# Mutations in a minibinder against bacterial RNA 2',3'-cyclic phosphodiesterase

The target was a bacterial RNA 2',3'-cyclic phosphodiesterase.

Target sequence: MRLFFALPLPGEAKDRLRAPLEAAKKAGGDGVSFTRIEQLHFTLAFLGEQPGPDEALAAGEALREGAPFEVALSGTGAFPNAARPRVLWLGVKDGAALLIEAAERLRAALRQRGFTLEERPFRPHLTFARVRPRGEQSAKRALAAITPGEFARWTTREACLMQSVLGKGGATHTVLRAFPFR

Starting binder sequence: MIEVIPLDNDEDFVLKEGEKEVQIEVKKEGDEINVTIAIFNPDEEKTIEVVEKFLKDKKGAKVTILAPDESLAAAVKKELKDDYEVEVFII

This is the structural model for those sequences.
């Protein structure tokens, strides 16, 4: 099973992102591959292929120790950087520290259960597009088409263990367990 | 079927098998060699094999890994050991 932990976006937040991401898609053209709005989420930890969900489910209980918190999206960027854009993302204006706290608590629990994780600090971001080979100028146009400002704001109340299933139409994400905050 | 798509600059590659894709980009800026490895929907064993083979003659390069998988990112970084300056982004 391909497993990952995510913080989902509510439908209202996804609706608010349609206009700025459509503007980016129009400006970027074929050089950029956009994530479907329905699949937008914050990845807290991606576990890859696993024999089953039991150890991940047990580690995910650590997420329940948090409280609901507000998230606001603002700012844009690229990995590895704006001069060499390969992945395009939206930033977190409010809630970044609490997002980091939740992710680090989860990652500590995962490591205690034998999952191999990169030692780098968690960096909150919302990936919305991948840059195709030779698509750097397309990516720069896409980013430039997004009007600065606050894109969305909501109260996040849970994180989820997700399964990713590859089909003929691409990846499908299924919630295996929700972990509500206190 | 795996497709290897060389790019115009002799150093860049796309390895593609269906939805699985690894992009390798090399940029030389003065004396500095920067390698970007973007991994989309990976096969772990194949990805490690490609990375090892590609970087063998580029010791000392700055390597940027973009990976969707924490386990894969850690495995690739461990394979590189101390021979490279490595930065990882989870995408």
């Amino acid at each position: 099973m391909r497993l990952f932990f995510a913080l989902p976006l509510p439908g209202e937040a996804k609706d608010r992102l349609r206009a700025p991401l459509e503007a980016a898609k129009k400006a970027g053209g074929d050089g950029v591959s956009f994530t479907r709005i329905e699949q937008l989420h914050f990845t807290l930890a991606f576990l890859g292929e696993q024999p089953g969900p039991d150890e991940a489910l047990a580690a995910g209980e650590a997420l329940r120790e948090g409280a609901p918190f507000e998230v606001a999206l603002s700012g844009t960027g690229a990995f590895p950087n704006a001069a060499r854009p390969r992945v395009l993302w939206l930033g977190v204006k409010d809630g970044a520290a609490l997002l980091i706290e939740a992710a680090e608590r989860l990652r500590a629990a995962l490591r205690q259960r034998g999952f191999t994780l990169e030692e780098r600090p968690f960096r909150p971001h919302l990936t919305f597009a991948r840059v195709r080979p030779r698509g750097e100028q397309s990516a720069k146009r896409a980013l430039a088409a997004i009007t600065p400002g606050e894109f969305a704001r909501w109260t996040t109340r849970e994180a989820c263990l997700m399964q990713s299933v590859l089909g003929k139409g691409g990846a499908t994400h299924t919630v295996l367990r929700a972990f509500p905050f206190r | 079927m795996i497709e290897v798509i060389p790019l115009d600059n002799d150093e860049d590659f796309v390895l593609k098998e269906g939805e699985k894709e690894v992009q390798i980009e090399v940029k030389k800026e003065g004396d500095e060699i920067n390698v970007t490895i973007a991994i989309f929907n990976p096969d772990e064993e194949k990805t490690i094999e490609v990375v090892e083979k590609f970087l063998k003659d580029k010791k000392g390069a700055k390597v940027t890994i973009l990976a969707p998988d924490e386990s894969l990112a850690a495995a690739v970084k461990k394979e590189l050991k101390d021979d490279y300056e490595v930065e990882v982004f989870i995408i």

All structures were computed models of binder and target, and all binding outcomes were predicted from them rather than measured.

## E79K and I91F

The first mutant changed E to K at position 79 and I to F at position 91 of the starting binder. Helical E79 had no steady target contact, while C-terminal I91 rested on target V87. The mutant was predicted to bind more tightly and became the template, the best design so far and the basis for further mutations. F91 touched target F79 and V87 and made a backbone hydrogen bond to T127. The larger ring probably helped, although the mutations were not separated.

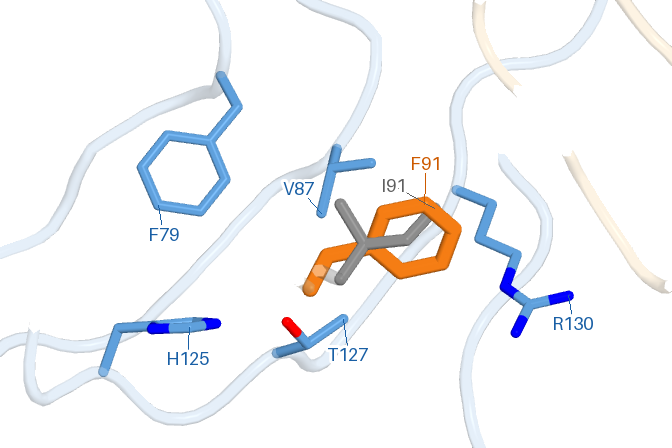
I to F at position 91 near target F79, V87 and T127, with the old side chain gray, the new one orange and target residues blue. Only one of the repeated predictions is pictured each time, with dashes for its possible hydrogen bonds; the description keeps to bonds found in a majority of the models.

## E3F, Q23D and F89E

This mutant combined E to F at position 3, Q to D at position 23 and F to E at position 89. E3 had no steady partner, Q23 hydrogen-bonded to target R86 and V131, and F89 lay against target F79, P80 and R123. Predicted binding was far weaker, with no reliable placement of the binder. A charge at the largely nonpolar contact of position 89 was one plausible cause.

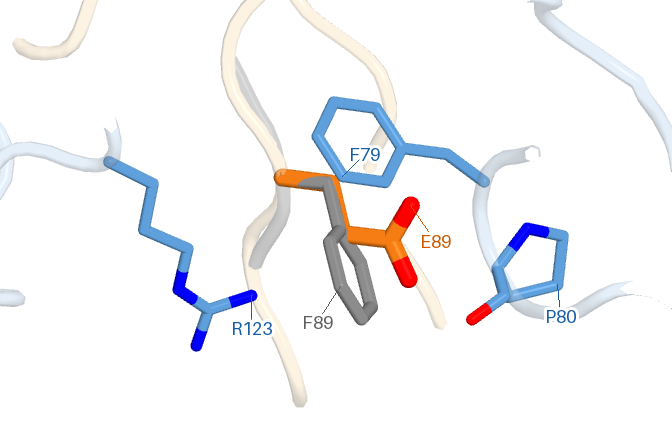
F to E at position 89, overlaid on the template's pose, with target F79, P80 and R123.

## V14L, F40D and L66K

Three strand residues changed: V to L at position 14, F to D at position 40 and L to K at position 66. On the target, V14 had touched P133, F40 had touched V87 and R130, and L66 had covered F79, P80 and V87. The mutant was predicted to bind far more weakly and did not dock convincingly. Replacing two hydrophobic contacts with charges probably mattered more than the conservative mutation at 14.

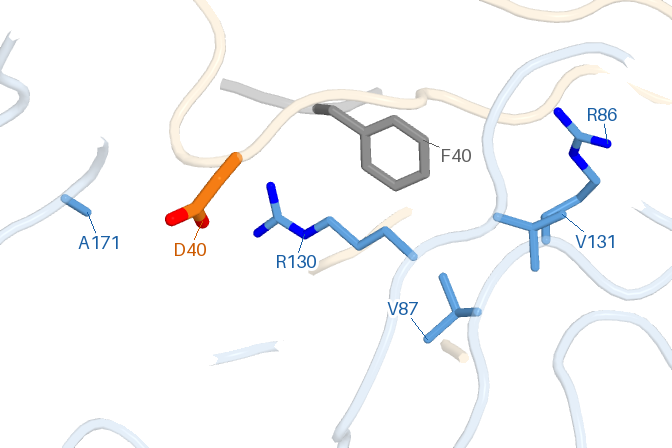
F to D at position 40, overlaid on the template's pose, near target V87 and R130.

## F40L and P42I

Next came F to L at position 40 and P to I at position 42. F40 contacted target V87 and R130, and loop residue P42 grazed target R2. The pair was predicted to bind more weakly and was dropped. L40 kept only target R130, and I42 had no steady contact. A flat ring may have suited the arginine better than a branched chain did, though losing the proline could also have contributed.

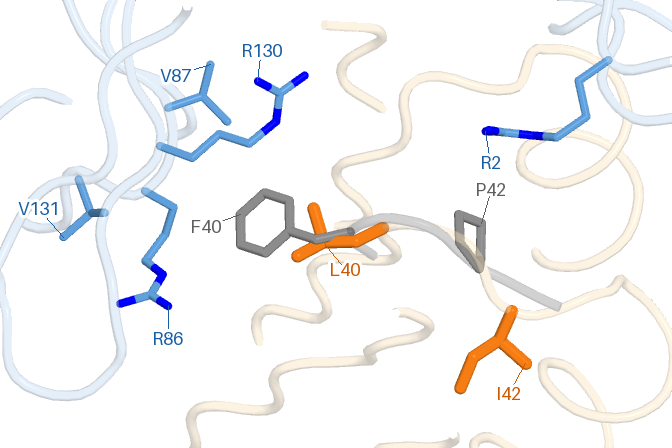
F to L at position 40 and P to I at position 42, with target R2, V87 and R130.

## L7F and L66K

L to F at position 7 was paired with L to K at position 66. Loop residue L7 touched target P133, while L66 sat on target F79, P80 and V87. Modeled binding was far weaker, and the binder's placement was uncertain. Both mutants with lysine at 66 fared alike, suggesting that this nonpolar patch tolerated charge poorly.

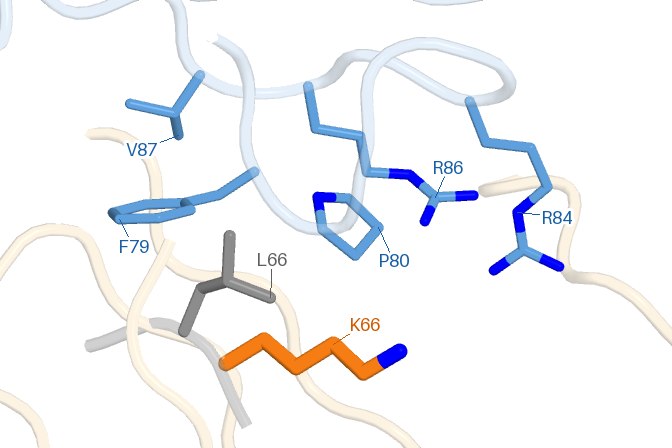
L to K at position 66, with target F79, P80 and V87.

## T36I

A single mutation, T to I at position 36, altered a strand residue lying against target P80. This mutant was predicted to bind more tightly and became the template. I36 touched target R84 as well as P80, probably because the larger, nonpolar side chain could reach the arginine's hydrocarbon stem.

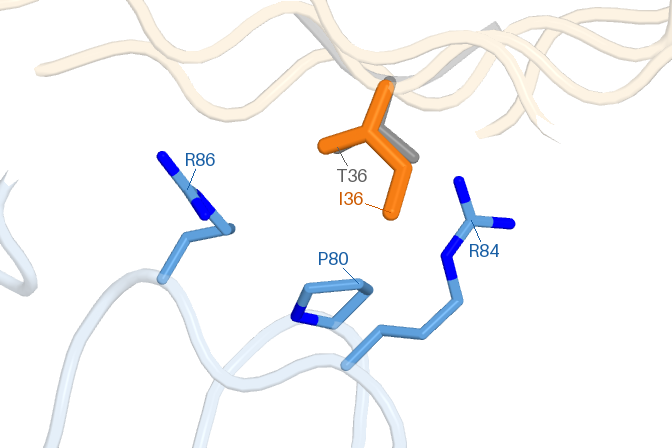
T to I at position 36, with target P80, R84 and R86.

## N41G and F91L

The mutations were N to G at position 41 and F to L at position 91. N41 brushed target R130 and L166, while F91 contacted target F79 and V87 and made backbone hydrogen bonds to H125 and T127. The prediction was for far weaker binding, without a dependable bound arrangement. A looser loop, the missing ring or both could have been responsible.

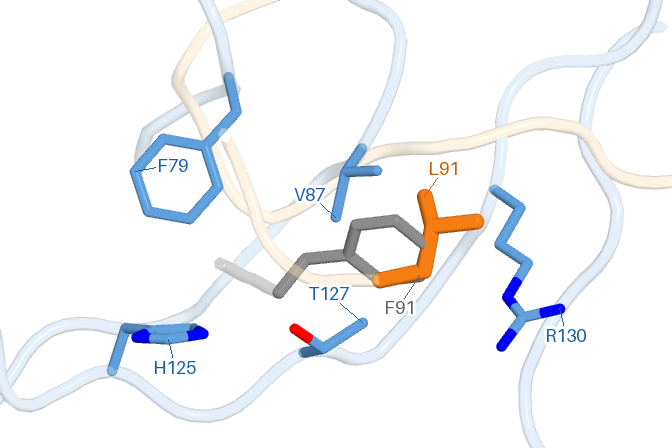
F to L at position 91, overlaid on the template's pose, near target F79, V87, H125 and T127.

## T64S and L66D

One strand received T to S at position 64 and L to D at position 66. Both old residues touched target P80, and L66 also met target F79, R86 and V87. The mutant was predicted to bind far more weakly, and no trustworthy complex emerged. As with lysine, burying a charge at 66 was the likely cost.

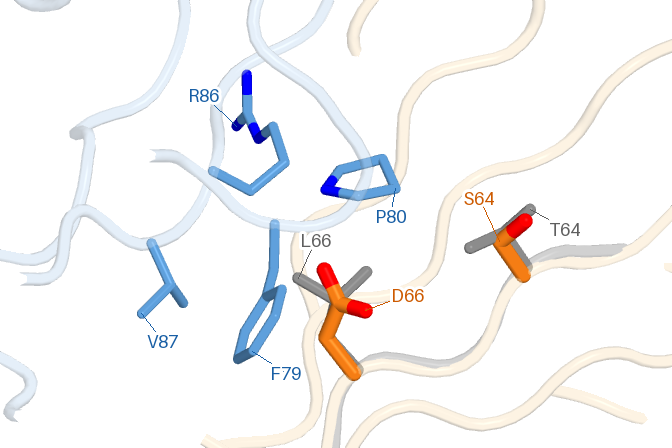
L to D at position 66 and T to S at position 64, overlaid on the template's pose, with target F79, P80 and V87.

## Q23R, F40Y and P68E

This mutant carried Q to R at position 23, F to Y at position 40 and P to E at position 68. Q23 contacted target R86, V131 and P133, F40 met target V87 and R130, and loop residue P68 skimmed target F46. Predicted to bind more tightly, it became the template.

R23 kept target V131 and P133, Y40 stayed on target R130, and E68 lay against target F46 and formed a salt bridge with R130. Binder N41 also gained a hydrogen bond to target R2. The new charge pair may have helped, but no mutation was tested alone.

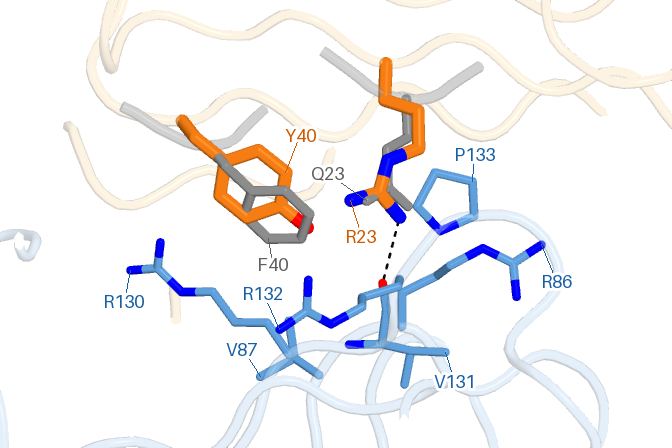
Q to R at position 23 and F to Y at position 40, with target R86, R130, V131 and P133.

## I36V and V88Y

I to V at position 36 accompanied V to Y at position 88. In this template, I36 touched target R84 and R86, while V88 touched target E118 and made a backbone hydrogen bond to R120. Binding was predicted to be far weaker, with no reliable docking. Tyrosine may have crowded the binder's last strand, or the shorter valine may have given up useful packing.

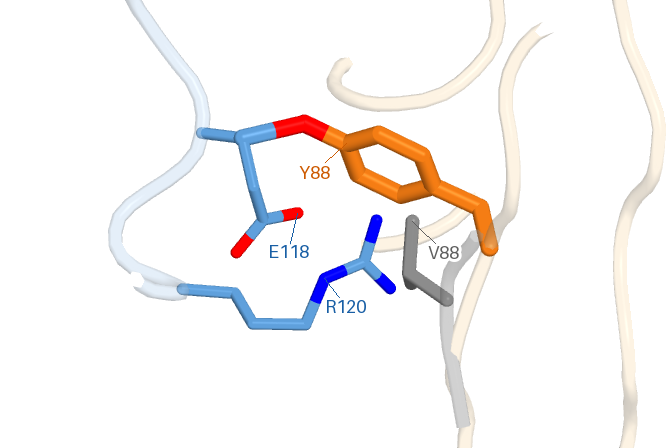
V to Y at position 88, with target E118 and R120.

## A74V

A to V at position 74 enlarged a helix residue that only just reached target T116, L117 and E118. Predicted binding was about the same, so the template stayed. V74 settled against target T116 and E118, but binder S71 lost its backbone hydrogen bond with T116, perhaps canceling the gain.

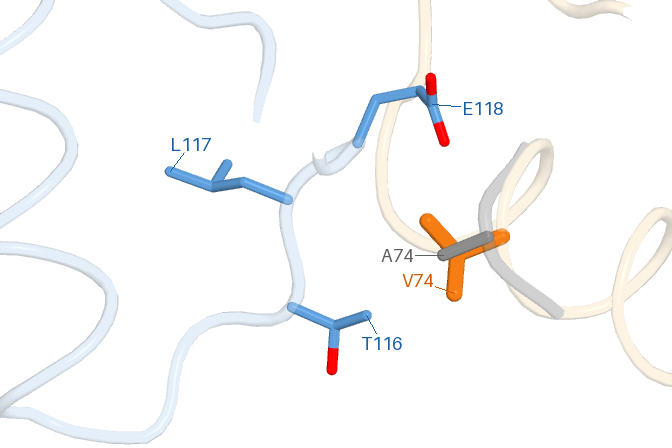
A to V at position 74, with target T116, L117 and E118.

## E25D and A38T

Two strands changed, with E to D at position 25 and A to T at position 38. E25 formed a salt bridge with target R86, and A38 had no steady contact. The mutant was predicted to bind more tightly and was carried forward. D25 kept the bridge, while binder T38 lightly touched the same arginine and L66 gained contact with it. A closer fit around target R86 was a possible explanation.

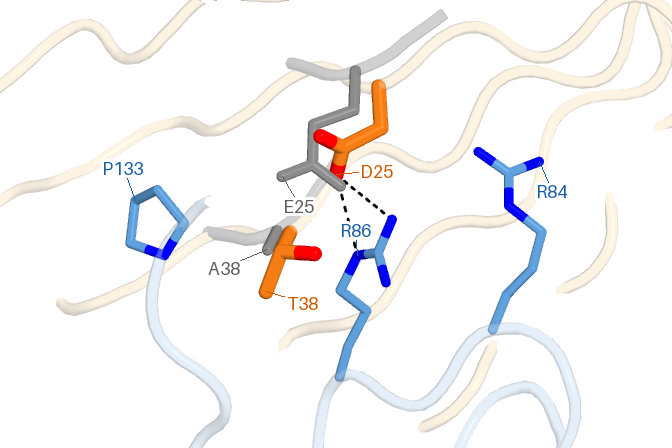
E to D at position 25 and A to T at position 38, with target R84, R86 and P133.

## E68Y and E87K

Here the mutations were E to Y at position 68 and E to K at position 87. E68 touched target F46 and paired with R130, while E87 grazed target R123. This mutant was predicted to bind far more weakly. Y68 kept target F46 but lost the salt bridge, K87 had no steady partner, and binder N41 lost its bond to target R2. Removing two acids and adding a base probably suited this arginine-rich surface poorly.

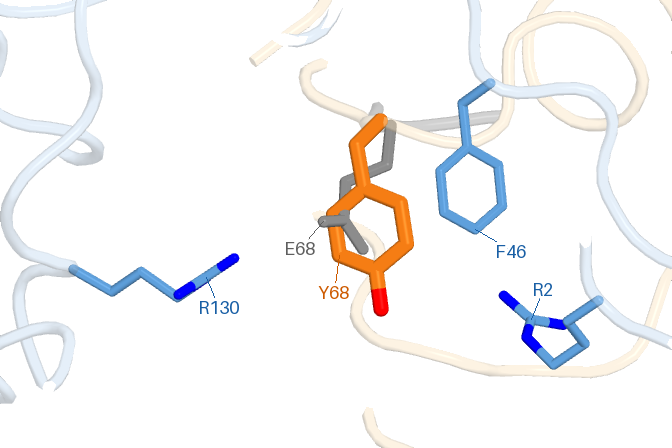
E to Y at position 68, with target R2, F46 and R130.

## E68G, A73K and F91D

This mutant joined E to G at position 68, A to K at position 73 and F to D at position 91. E68 engaged target F46 and R130, helical A73 brushed target E118, and F91 rested on target F79 and V87. Computed binding was far weaker, and the pose was unresolved. Losing both a salt bridge and an aromatic contact was the likely reason.

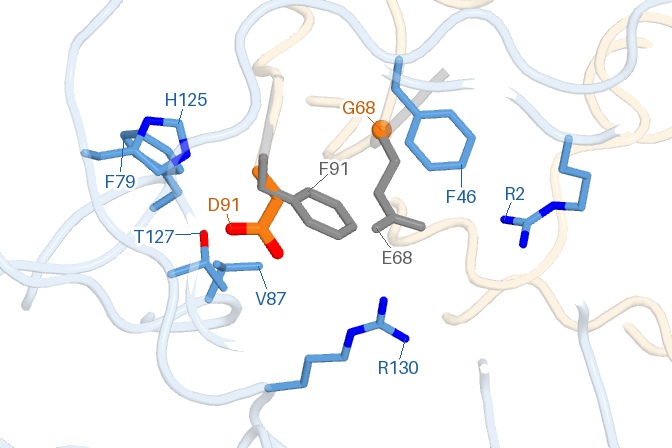
F to D at position 91 and E to G at position 68, overlaid on the template's pose, with target F46, F79, V87 and R130.

## D69E and F89Y

D to E at position 69 came with F to Y at position 89. Loop residue D69 skimmed target F46, L47 and G48, and F89 lay on target F79, P80 and R123. Predicted binding hardly changed, and neither mutation was kept. Y89 preserved the ring's contacts. E69 formed a salt bridge with target R2 and contacted F46 and G48, but binder E68 lost its contact with F46, possibly an even trade.

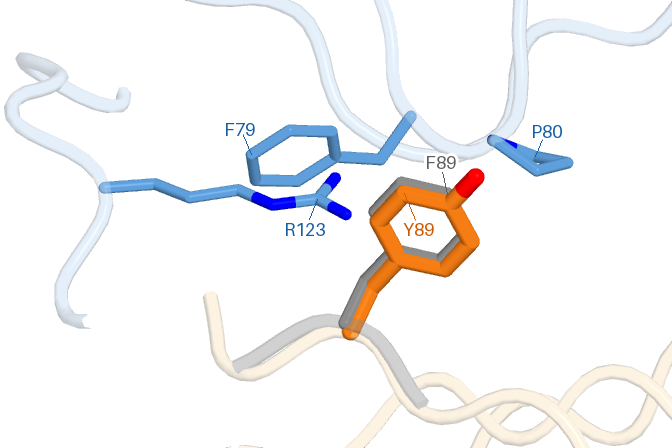
F to Y at position 89, with target F79, P80 and R123.

## L15V

L to V at position 15 shortened a strand residue with no steady target contact. The mutant was predicted to bind about as tightly as the template, which was retained. V15 likewise found no partner, consistent with a position outside the interface.

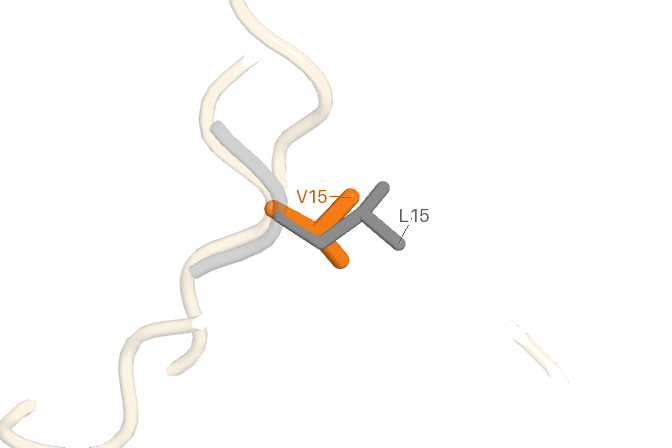
L to V at position 15, with no target residue close enough to draw.

## P42M

P to M at position 42 replaced a loop residue that had no steady target contact in this template. The prediction was for tighter binding, and the mutant became the template. M42 made no steady contact either, so the contacts did not explain the gain.

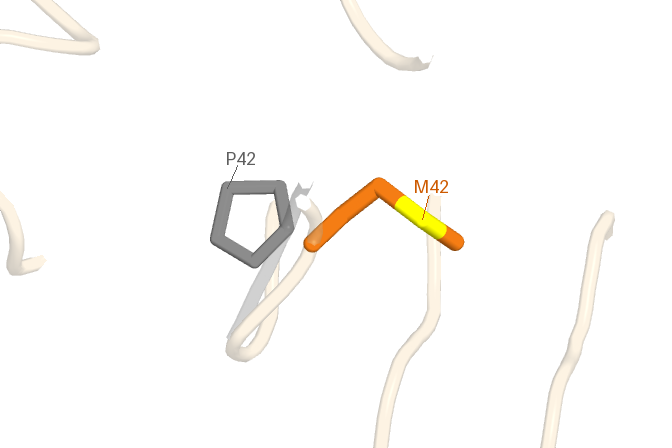
P to M at position 42, with no target residue close enough to draw.

## S71T, A74H and F91K

The mutations were S to T at position 71, A to H at position 74 and F to K at position 91. S71 shared a backbone hydrogen bond with target T116, A74 grazed target T116 through E118, and F91 touched target F79 and V87. The mutant was predicted to bind more weakly and was not kept. T71 and H74 both contacted target T116, while K91 kept target V87 but lost F79. The missing ring plausibly contributed, although its effect was not isolated.

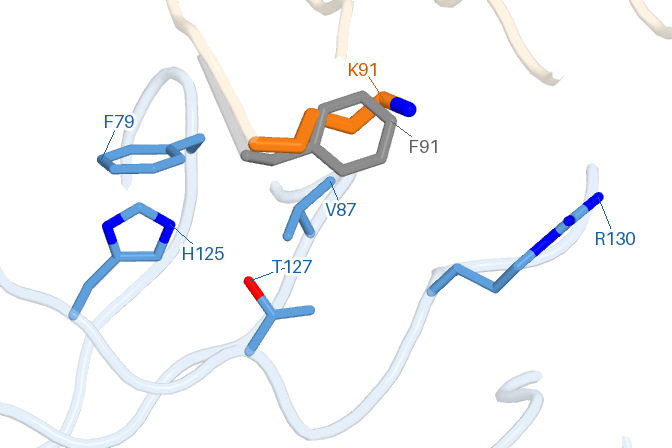
F to K at position 91, with target F79, V87 and T127.

## The final design and what the predictions favored

The best design was the template that included P to M at position 42, and it was predicted to bind far more tightly than the start. Its new residues were R23, D25, I36, T38, Y40, M42, E68, K79 and F91.

Final binder sequence: MIEVIPLDNDEDFVLKEGEKEVRIDVKKEGDEINVIITIYNMDEEKTIEVVEKFLKDKKGAKVTILAEDESLAAAVKKKLKDDYEVEVFIF

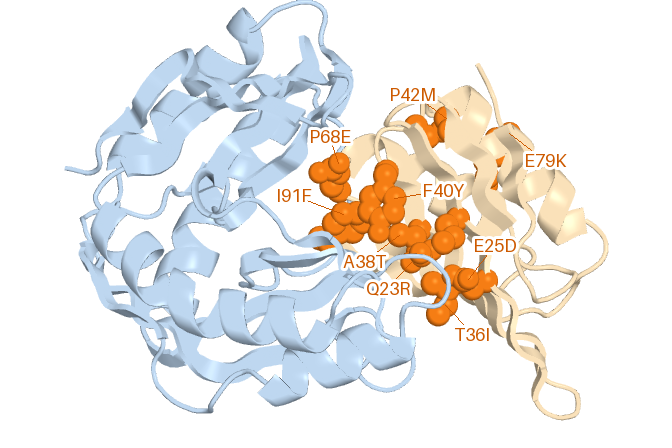
The whole final complex, with the target pale blue, the binder pale orange and side chains that differ from the start as orange spheres.

The predictions favored hydrophobic cover for target F79, P80 and V87, supplied by leucine at binder position 66 and aromatic rings at 89 and 91. They also favored isoleucine at 36 beside target R84, and a ring at 40 against target R130. Methionine at 42 helped for reasons that remained unclear.

Around that core, the favored designs paired binder D25 with target R86 and placed binder E68 by target F46, although its salt bridge to R130 was absent from the final model. Binder E70 and K77 paired with target R107 and E118, respectively, but were never mutated.

The predictions argued against charges at binder positions 40, 66, 89 and 91, leucine in place of the rings at 40 and 91, a bulky ring at 88, and removal of the acid at 68. Each of these warnings came from mutants with several mutations, with repeated support at positions 40, 66, 68 and 91.